# Reshaping an antibody Fv against a plant RNA methyltransferase

The target is an RNA methyltransferase from Pentapetalae, possibly a single domain of it.

Target sequence: MGFTHRESGTMLGAPKQFLSVTKWIHLNWGDDGLISLFTKIWRLLHPGGVFVLEPQPWESYEKNRRVSETTASNYRSIMFRPESFQEILLDKIGFRMVEDVTSGLSDTRTGFDRPIFAFYK

Starting Fv, numbered sequentially along each chain: VH: QVQLVESGGGVVQPGRSLRLSCAASGFTVNEYNMHWVRQAPGKGLEWVALIKAHGNSKYYSDSVKGRFTISRDNSKNTLYLQLKSLRPDDTAVYYCVGMFRDDDDGWRDHWGQGTLVTVSS VL: DIQMTQSPSSLSASIGDRVTITCRASRHTSNKLNWYQHKPGRAPKLLIYEASKLTAGVPSRFSGSGSGTDFTFTISSLQPEDFATYYCQQFYFGLSAFGGGTKVDIK

This is the structural model for those sequences.
Amino acid sequence: MGFTHRESGTMLGAPKQFLSVTKWIHLNWGDDGLISLFTKIWRLLHPGGVFVLEPQPWESYEKNRRVSETTASNYRSIMFRPESFQEILLDKIGFRMVEDVTSGLSDTRTGFDRPIFAFYK
Amino acid sequence: QVQLVESGGGVVQPGRSLRLSCAASGFTVNEYNMHWVRQAPGKGLEWVALIKAHGNSKYYSDSVKGRFTISRDNSKNTLYLQLKSLRPDDTAVYYCVGMFRDDDDGWRDHWGQGTLVTVSS
Amino acid sequence: DIQMTQSPSSLSASIGDRVTITCRASRHTSNKLNWYQHKPGRAPKLLIYEASKLTAGVPSRFSGSGSGTDFTFTISSLQPEDFATYYCQQFYFGLSAFGGGTKVDIK
């Protein structure tokens, strides 16, 4: 895993396999797993640290919901969809602000032009 | 067929405790987000508590936080609500509710018939 | 805690009328809003989920709209079986709240 959570160590241009890690943790471990992931990232950051997130769309969850019985079962119970991640990270996890950094990053990518957000501790 | 049957309601004095049970059939209580909802006589619906599918994360309304505990026993396929420090305004019919997405990505819920708790001196 | 303000608290309408009920959430929701029908002696019935999506088997005269904090529920042509109390329900994170309810009486 090459993704870093250091306060000044934001990884620009993260490999595509890291871009989907949140979705796979979410599908395999449910909402509890997602919250645990976000909480751990926040705890590991120093004050002023940055977490960069490119959320997978709900359609990507739908396409992959039946990879296993576990992912199918978790999919049926997910309450915290990707469009809510910003709200969760700010209101429940404790990041203080968010910045849309898509234009600075997506113009150099070969993949989908998804929103990319920077969350500041 | 999916069925939820609540039990354990009754008449109790203020300050006492009671445990409600919700026996489930046709599904596993661990696979769905399980809620308690109550309705006081002549009043509207009030959400009480949630225990997340596949995890132990628990959420409570402010009106019961610190006094009520939601739990489940997967071996008995049963959801519980432990009611402590009961007050007259806890008098209500208590419903067990399961919520999930079906195979067609639609929300579904299942409600029990309810069990009456009366808190009276 | 989160709160829902639902209005009106009651209304009377004739068969065939358009009925409109509104809810305002205390917090912005990502369309995590349900509408329920509740008749005495029965469990509440989910009509609308995610603000606007009709539950399977529910007649198309029921609809929902809105986003953010302001939501509307409509019965396009009231039928005799539609007298009931209606509730909105919001979810926020793992929390939830119901509106105060709207009792619909048929004239």
């Amino acid at each position: 895993m090459g993704f870093t959570h250091r306060e000044s160590g934001t990884m620009l241009g993260a490999p595509k396999q890291f871009l989907s890690v949140t979705k796979w943790i979410h599908l395999n471990w449910g909402d509890d797993g997602l919250i645990s992931l976000f909480t751990k990232i926040w705890r590991l950051l120093h004050p002023g640290g940055v977490f960069v997130l490119e959320p997978q769309p709900w359609e990507s969850y739908e396409k992959n919901r039946r990879v296993s019985e576990t992912t199918a079962s978790n999919y049926r119970s997910i309450m915290f969809r990707p469009e809510s991640f910003q709200e969760i990270l700010l209101d429940k996890i404790g990041f203080r602000m968010v910045e849309d950094v898509t234009s600075g990053l997506s113009d150099t990518r070969t993949g989908f032009d998804r929103p990319i957000f920077a969350f500041y501790k | 067929q999916v069925q939820l049957v609540e039990s354990g309601g009754g008449v109790v004095q203020p300050g006492r405790s009671l445990r409600l049970s919700c026996a489930a059939s046709g599904f596993t209580v661990n696979e769905y987000n399980m809620h308690w909802v109550r309705q006081a006589p002549g009043k509207g619906l009030e959400w009480v508590a949630l225990i997340k599918a596949h995890g132990n994360s628990k959420y409570y309304s402010d009106s019961v936080k610190g006094r009520f505990t939601i739990s489940r026993d997967n071996s008995k396929n049963t959801l519980y609500l432990q009611l402590k420090s009961l007050r007259p305004d806890d008098t209500a019919v208590y419903y067990c509710v399961g919520m999930f997405r079906d195979d067609d990505d639609g929300w579904r819920d299942h409600w029990g018939q309810g069990t009456l708790v009366t808190v009276s001196s | 805690d989160i709160q829902m303000t639902q209005s009106p608290s009651s209304l009377s309408a004739s068969i065939g009328d358009r009925v409109t009920i509104t809810c305002r959430a205390s917090r912005h929701t990502s369309n995590k809003l349900n509408w329920y029908q509740h008749k005495p002696g029965r469990a509440p019935k989910l009509l609308i989920y995610e603000a606007s999506k009709l539950t399977a088997g529910v007649p198309s005269r029921f609809s929902g709209s809105g986003s953010g904090t302001d939501f509307t529920f409509t019965i396009s042509s009231l039928q005799p079986e539609d007298f009931a109390t209606y509730y909105c329900q919001q979810f926020y994170f793992g929390l939830s709240a119901f509106g105060g309810g709207t009792k619909v009486d048929i004239k």

All structures and effects described here are predictions from a structural model, plausible but untested by experiment.

## The CDR3 loops

When introduced into the starting Fv, the replacement of light-chain Phe91 with Trp is predicted to improve binding. Both rings lie against target Met79, but the larger indole probably covers its flexible, nonpolar side chain more fully. CDR-H3 also draws in: heavy-chain Trp107 reaches Met79, while heavy-chain Arg101 and Asp105 gain hydrogen bonds to the target's Ile78 backbone and Trp58, respectively. This design becomes the baseline.

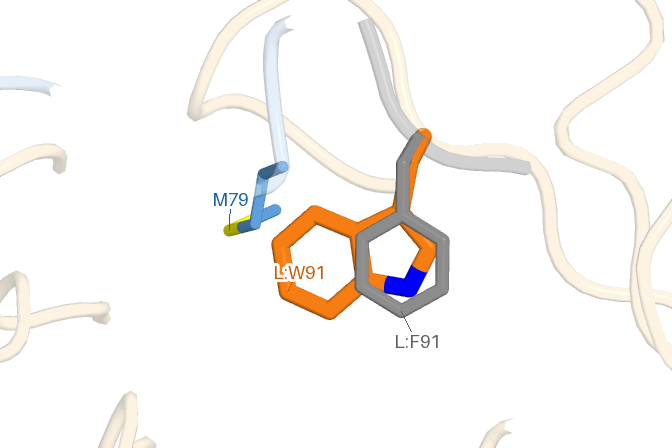
Light-chain Phe91 to Trp beside target Met79, with the old side chain gray, the new one orange and target residues blue. Throughout, dashed lines are the polar contacts of just the one model drawn; a bond that most other predictions lack is treated as absent in the text.

Once heavy-chain Asp103 to Leu is introduced, the modelled interaction strengthens. The aspartate only grazes target Arg66, whereas the leucine settles against Arg65, Arg66, Ala72 and Tyr75 and hydrogen-bonds to Arg65 through its backbone. Arginines have long aliphatic stems, which may be why a nonpolar residue suits this basic patch. Heavy-chain Asp104 now forms a salt bridge with target Arg65, although heavy-chain Asp105 loses its hydrogen bonds. Leu103 joins the baseline.

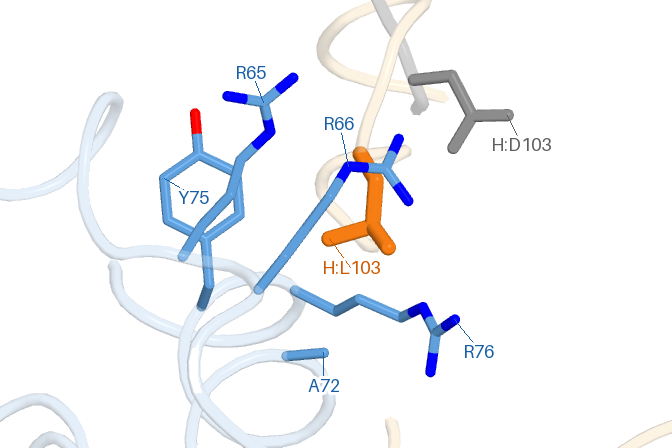
Heavy-chain Asp103 to Leu, with target Arg65, Arg66, Ala72, Tyr75 and Arg76.

With heavy-chain Phe100 to Tyr, the Fv is expected to bind much as before. Either ring rests against target Arg76, and the added hydroxyl finds no partner. The baseline keeps Phe100.

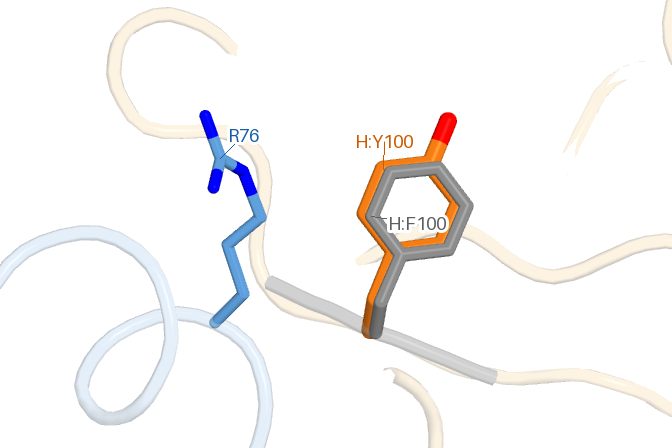
Heavy-chain Phe100 to Tyr beside target Arg76.

## CDR-H2 and the light-chain loops

When introduced together, heavy-chain Ala53 to Leu and light-chain His28 to Glu are predicted to impair binding. Leu53 makes fuller contact with target Ser77, while light-chain position 28 stays at the fringe of target Glu87. CDR-H2 loses the hydrogen bonds from heavy-chain His54 to target Ser73 and from the heavy-chain Asn56 backbone to target Asp32. The leucine may displace its loop, or the new glutamate may repel Glu87; this design cannot separate the two. Neither replacement is kept.

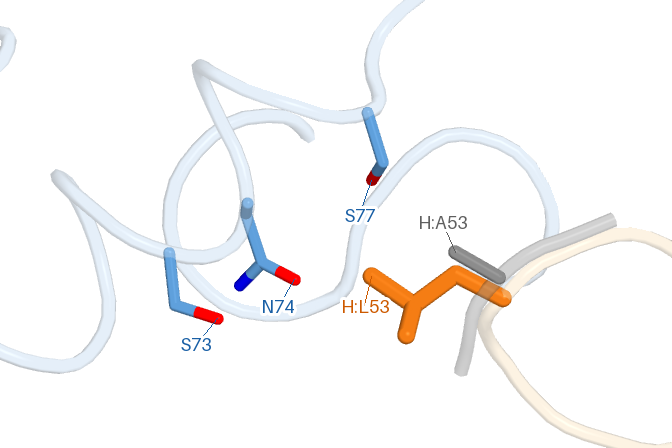
Heavy-chain Ala53 to Leu, with target Ser73, Asn74 and Ser77.

Once heavy-chain Gly55 becomes Thr, the computed interaction is essentially unaltered. The threonine lies against target Asp32 and hydrogen-bonds to it, as the glycine does not, but the heavy-chain Asn56 backbone lets go of that same aspartate. This looks like an even trade, and Gly55 stays.

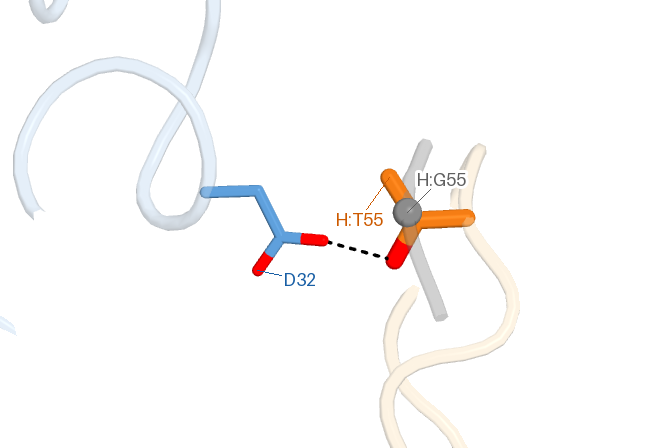
Heavy-chain Gly55 to Thr beside target Asp32.

With light-chain Tyr92 to Arg, the predicted affinity is about the same. A hydrogen bond to target Asp91 becomes a salt bridge, but light-chain Lys32 ends up near the like charge of target Arg81. That repulsion, or the cost of stripping water from the new ion pair, may cancel any gain. The baseline retains Tyr92.

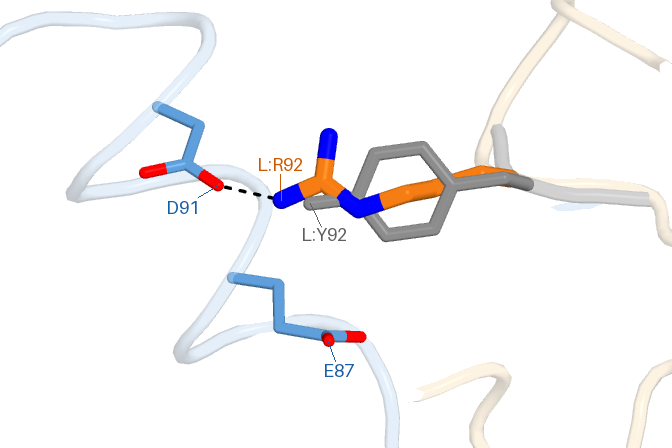
Light-chain Tyr92 to Arg, with target Glu87 and Asp91.

When heavy-chain Leu103 is returned to Asp and light-chain Phe93 is replaced with Ile, the model shows little net effect on binding. Asp103 gives up the leucine's contacts and merely brushes target Arg65. Ile93 keeps target Ile88 but exchanges Phe80 for Glu87 and Lys92, and heavy-chain Tyr59 gains a hydrogen bond to that lysine. Given the earlier benefit of Leu103, these gains may be offsetting its loss, but Ile93 is not tested alone. The baseline stands.

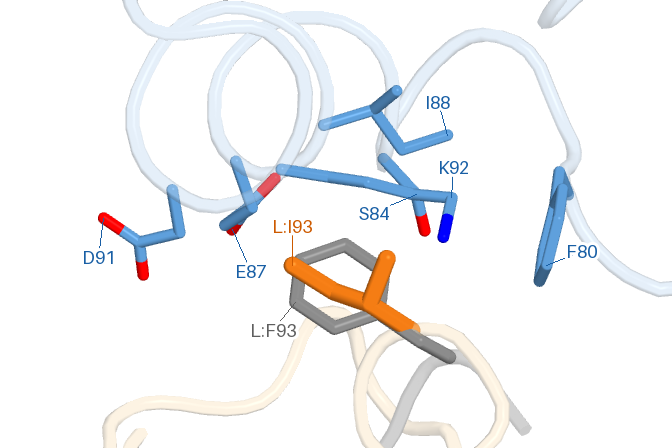
Light-chain Phe93 to Ile, with target Phe80, Glu87, Ile88 and Lys92.

## Around target Met79 and Phe80

Once heavy-chain Asn33 to Glu is introduced, the predicted interaction weakens sharply, and the model no longer docks the Fv reliably. In the baseline, this CDR-H1 asparagine hydrogen-bonds to the backbone of target Ser77 and nestles against Ser77 and Met79. Glutamate is longer, lacks the amide's hydrogen-bond donor and would put a charge beside the methionine, any of which could account for the loss. Asn33 stays.

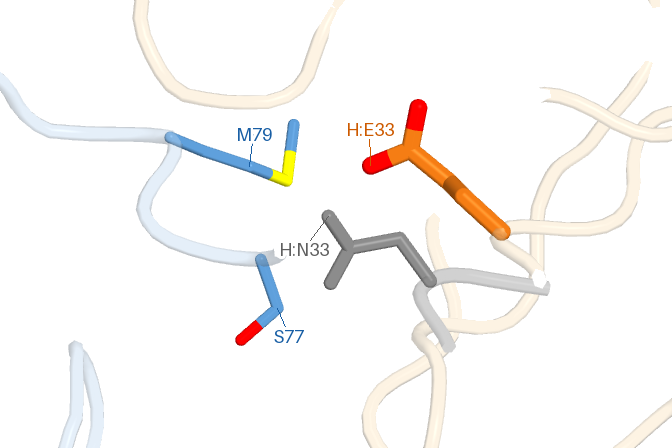
Heavy-chain Asn33 to Glu, with target Ser77 and Met79.

With heavy-chain Trp107 to Ile, the Fv may well bind just as before. The tryptophan touches target Met79, whereas the isoleucine makes no lasting contact, and the hydrogen bonds from heavy-chain Asn56 to target Asp32 and from heavy-chain Arg101 to target Ile78 also lapse. The contacts do not explain why this costs so little, though other side chains still surround Met79. The baseline keeps Trp107.

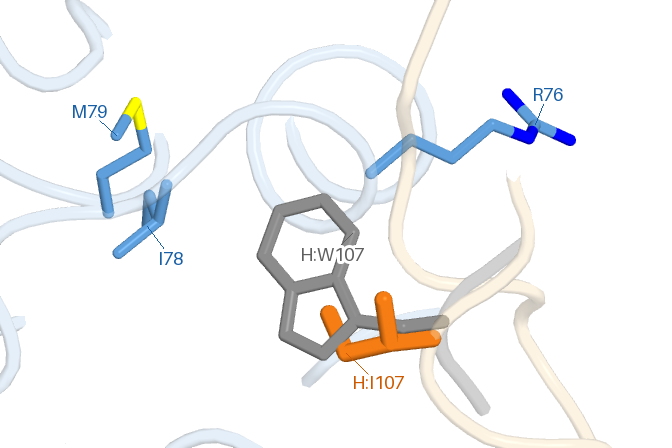
Heavy-chain Trp107 to Ile, with target Arg76, Ile78 and Met79.

When introduced into the baseline, light-chain Phe93 to Tyr has no clear effect on predicted binding. The tyrosine preserves the contacts with target Phe80 and Ile88 and extends to Ile35 and Lys92. This largely nonpolar patch seems to accept either ring, and Phe93 is retained.

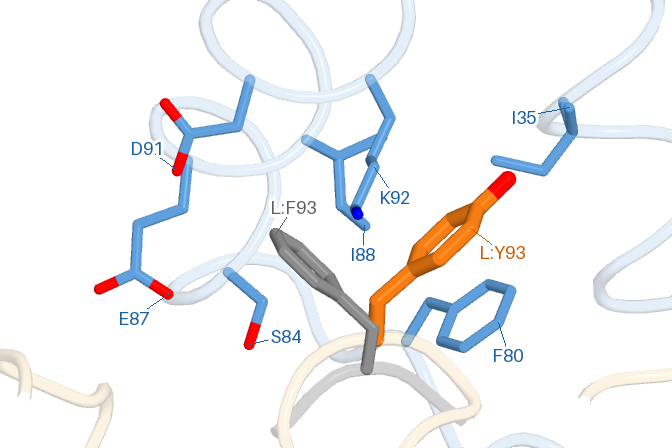
Light-chain Phe93 to Tyr, with target Ile35, Phe80, Ile88 and Lys92.

## The heavy-chain loops and CDR-L3

Once heavy-chain Glu31 to Thr and heavy-chain Asp102 to Phe are introduced, the modelled interaction weakens drastically, leaving no trustworthy bound arrangement. Both original residues are peripheral, with Glu31 skimming target Ser73 and Ser77 and Asp102 skimming Tyr75, so direct contacts do not explain the result. Removing two acids near an arginine-rich surface may matter, or the phenylalanine may reshape CDR-H3. Neither replacement can be singled out, and both are dropped.

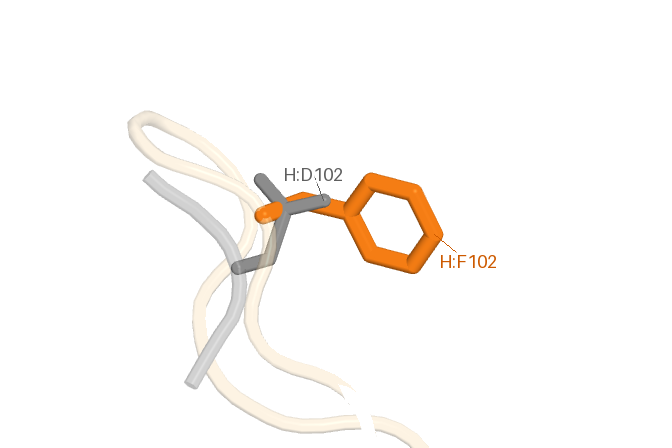
Heavy-chain Asp102 to Phe, with the variant laid onto the earlier design's pose and no target residue near enough to draw.

With heavy-chain Leu103 to His, the Fv is expected to bind less tightly. Histidine only grazes target Arg65 and Arg66, giving up the backbone hydrogen bond and the contacts with Ala72 and Tyr75. Heavy-chain Asp104 loses its salt bridge, and heavy-chain Asp105 regains a hydrogen bond to target Tyr75 but sits near the like charge of target Glu62. Like aspartate, the polar imidazole seems unable to occupy the leucine's niche. Leu103 stays.

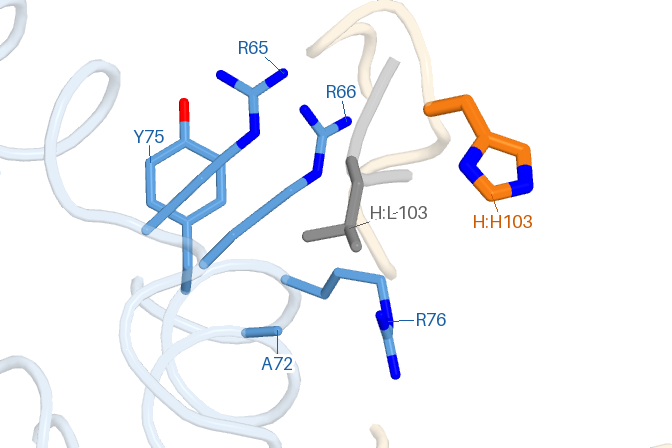
Heavy-chain Leu103 to His, with target Arg65, Arg66, Ala72, Tyr75 and Arg76.

When introduced together, heavy-chain Ala53 to Asp and heavy-chain Arg101 to Glu impair binding in the model. Glu101 keeps the backbone hydrogen bond with target Arg76 and turns a repulsion from Arg81 into a salt bridge, but it loses the arginine's contact with Trp58 and its hydrogen bond to the Ile78 backbone. Asp53 presses against target Ser77, and CDR-H2 sheds the same hydrogen bonds as with Leu53. That recurrence hints at limited room at position 53, though neither design isolates it. The baseline is unchanged.

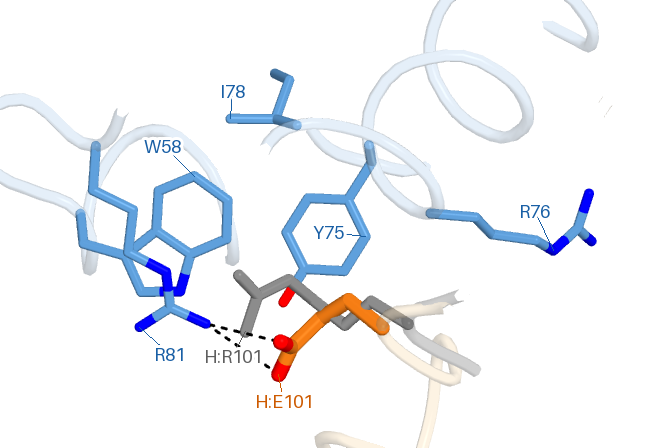
Heavy-chain Arg101 to Glu, with target Trp58, Tyr75, Arg76, Ile78 and Arg81.

Once heavy-chain His54 to Arg and light-chain Gly94 to Met are introduced, the predicted interaction strengthens. Arg54 lies against target Ser73 without the histidine's hydrogen bond. Where the glycine scarcely reaches target Phe80, Met94 meets Asp31 and Met79, while heavy-chain Lys52 withdraws from Met79 and light-chain Tyr92 gains contact with target Ile88. Extra nonpolar cover for Met79 is a plausible cause, but the credit belongs to the pair. The heavy-chain Asn56 bond to target Asp32 is lost here too, so neither of these CDR-H2 hydrogen bonds appears essential. Both replacements enter the baseline.

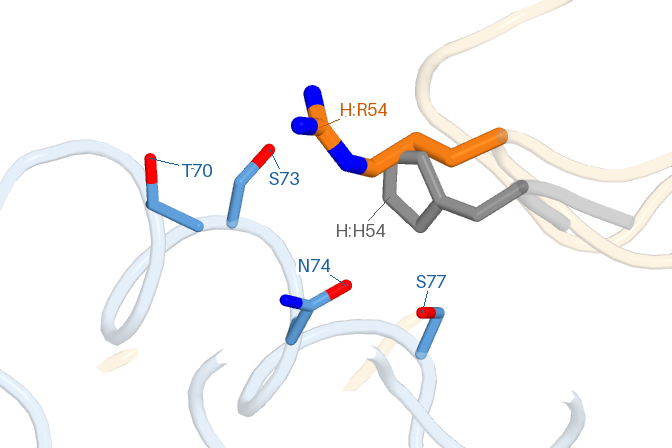
Heavy-chain His54 to Arg, with target Thr70, Ser73, Asn74 and Ser77.

## What this target wants

The best design combines light-chain Trp91 and Met94 with heavy-chain Arg54 and Leu103. It is predicted to bind far better than the starting Fv, with a confidently modelled interface.

Final sequence: VH: QVQLVESGGGVVQPGRSLRLSCAASGFTVNEYNMHWVRQAPGKGLEWVALIKARGNSKYYSDSVKGRFTISRDNSKNTLYLQLKSLRPDDTAVYYCVGMFRDLDDGWRDHWGQGTLVTVSS VL: DIQMTQSPSSLSASIGDRVTITCRASRHTSNKLNWYQHKPGRAPKLLIYEASKLTAGVPSRFSGSGSGTDFTFTISSLQPEDFATYYCQQWYFMLSAFGGGTKVDIK

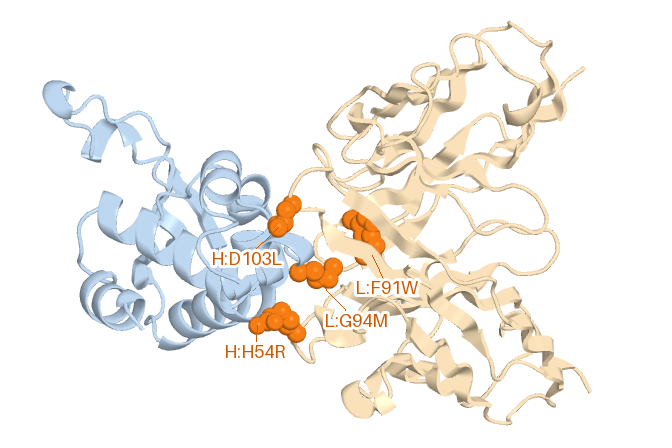
The final complex, with the target pale blue, the Fv pale orange and side chains that differ from the start shown as orange spheres.

The predictions favor a nonpolar enclosure for target Met79, built from light-chain Trp91 and Met94 and heavy-chain Leu50 and Met99. Beside it, they favor the small neutral amide of heavy-chain Asn33, which joins heavy-chain Lys52 in hydrogen-bonding to the target's Ser77 backbone.

In CDR-H3, they favor leucine at position 103 against target Arg65, Arg66, Ala72 and Tyr75, with heavy-chain Asp104 supplying the countercharge. Heavy-chain Arg101 runs along target Trp58, Tyr75 and Arg76. Phe and Tyr serve equally at heavy-chain position 100, against target Arg76, and at light-chain position 93, against target Phe80 and Ile88. Salt bridges complete the interface, pairing heavy-chain Glu31 and Lys52 with target Arg76 and Asp31, and light-chain Arg27 and Glu50 with target Asp91 and Arg81.

The predictions argue against glutamate at heavy-chain position 33 and polar residues at 103. Less certainly, since these replacements come in pairs, they argue against enlarging heavy-chain Ala53 or removing the acids at heavy-chain positions 31 and 102 together. A new hydrogen bond or salt bridge is not enough by itself here; every predicted gain includes added nonpolar contact around target Met79 or the Arg65 to Tyr75 patch.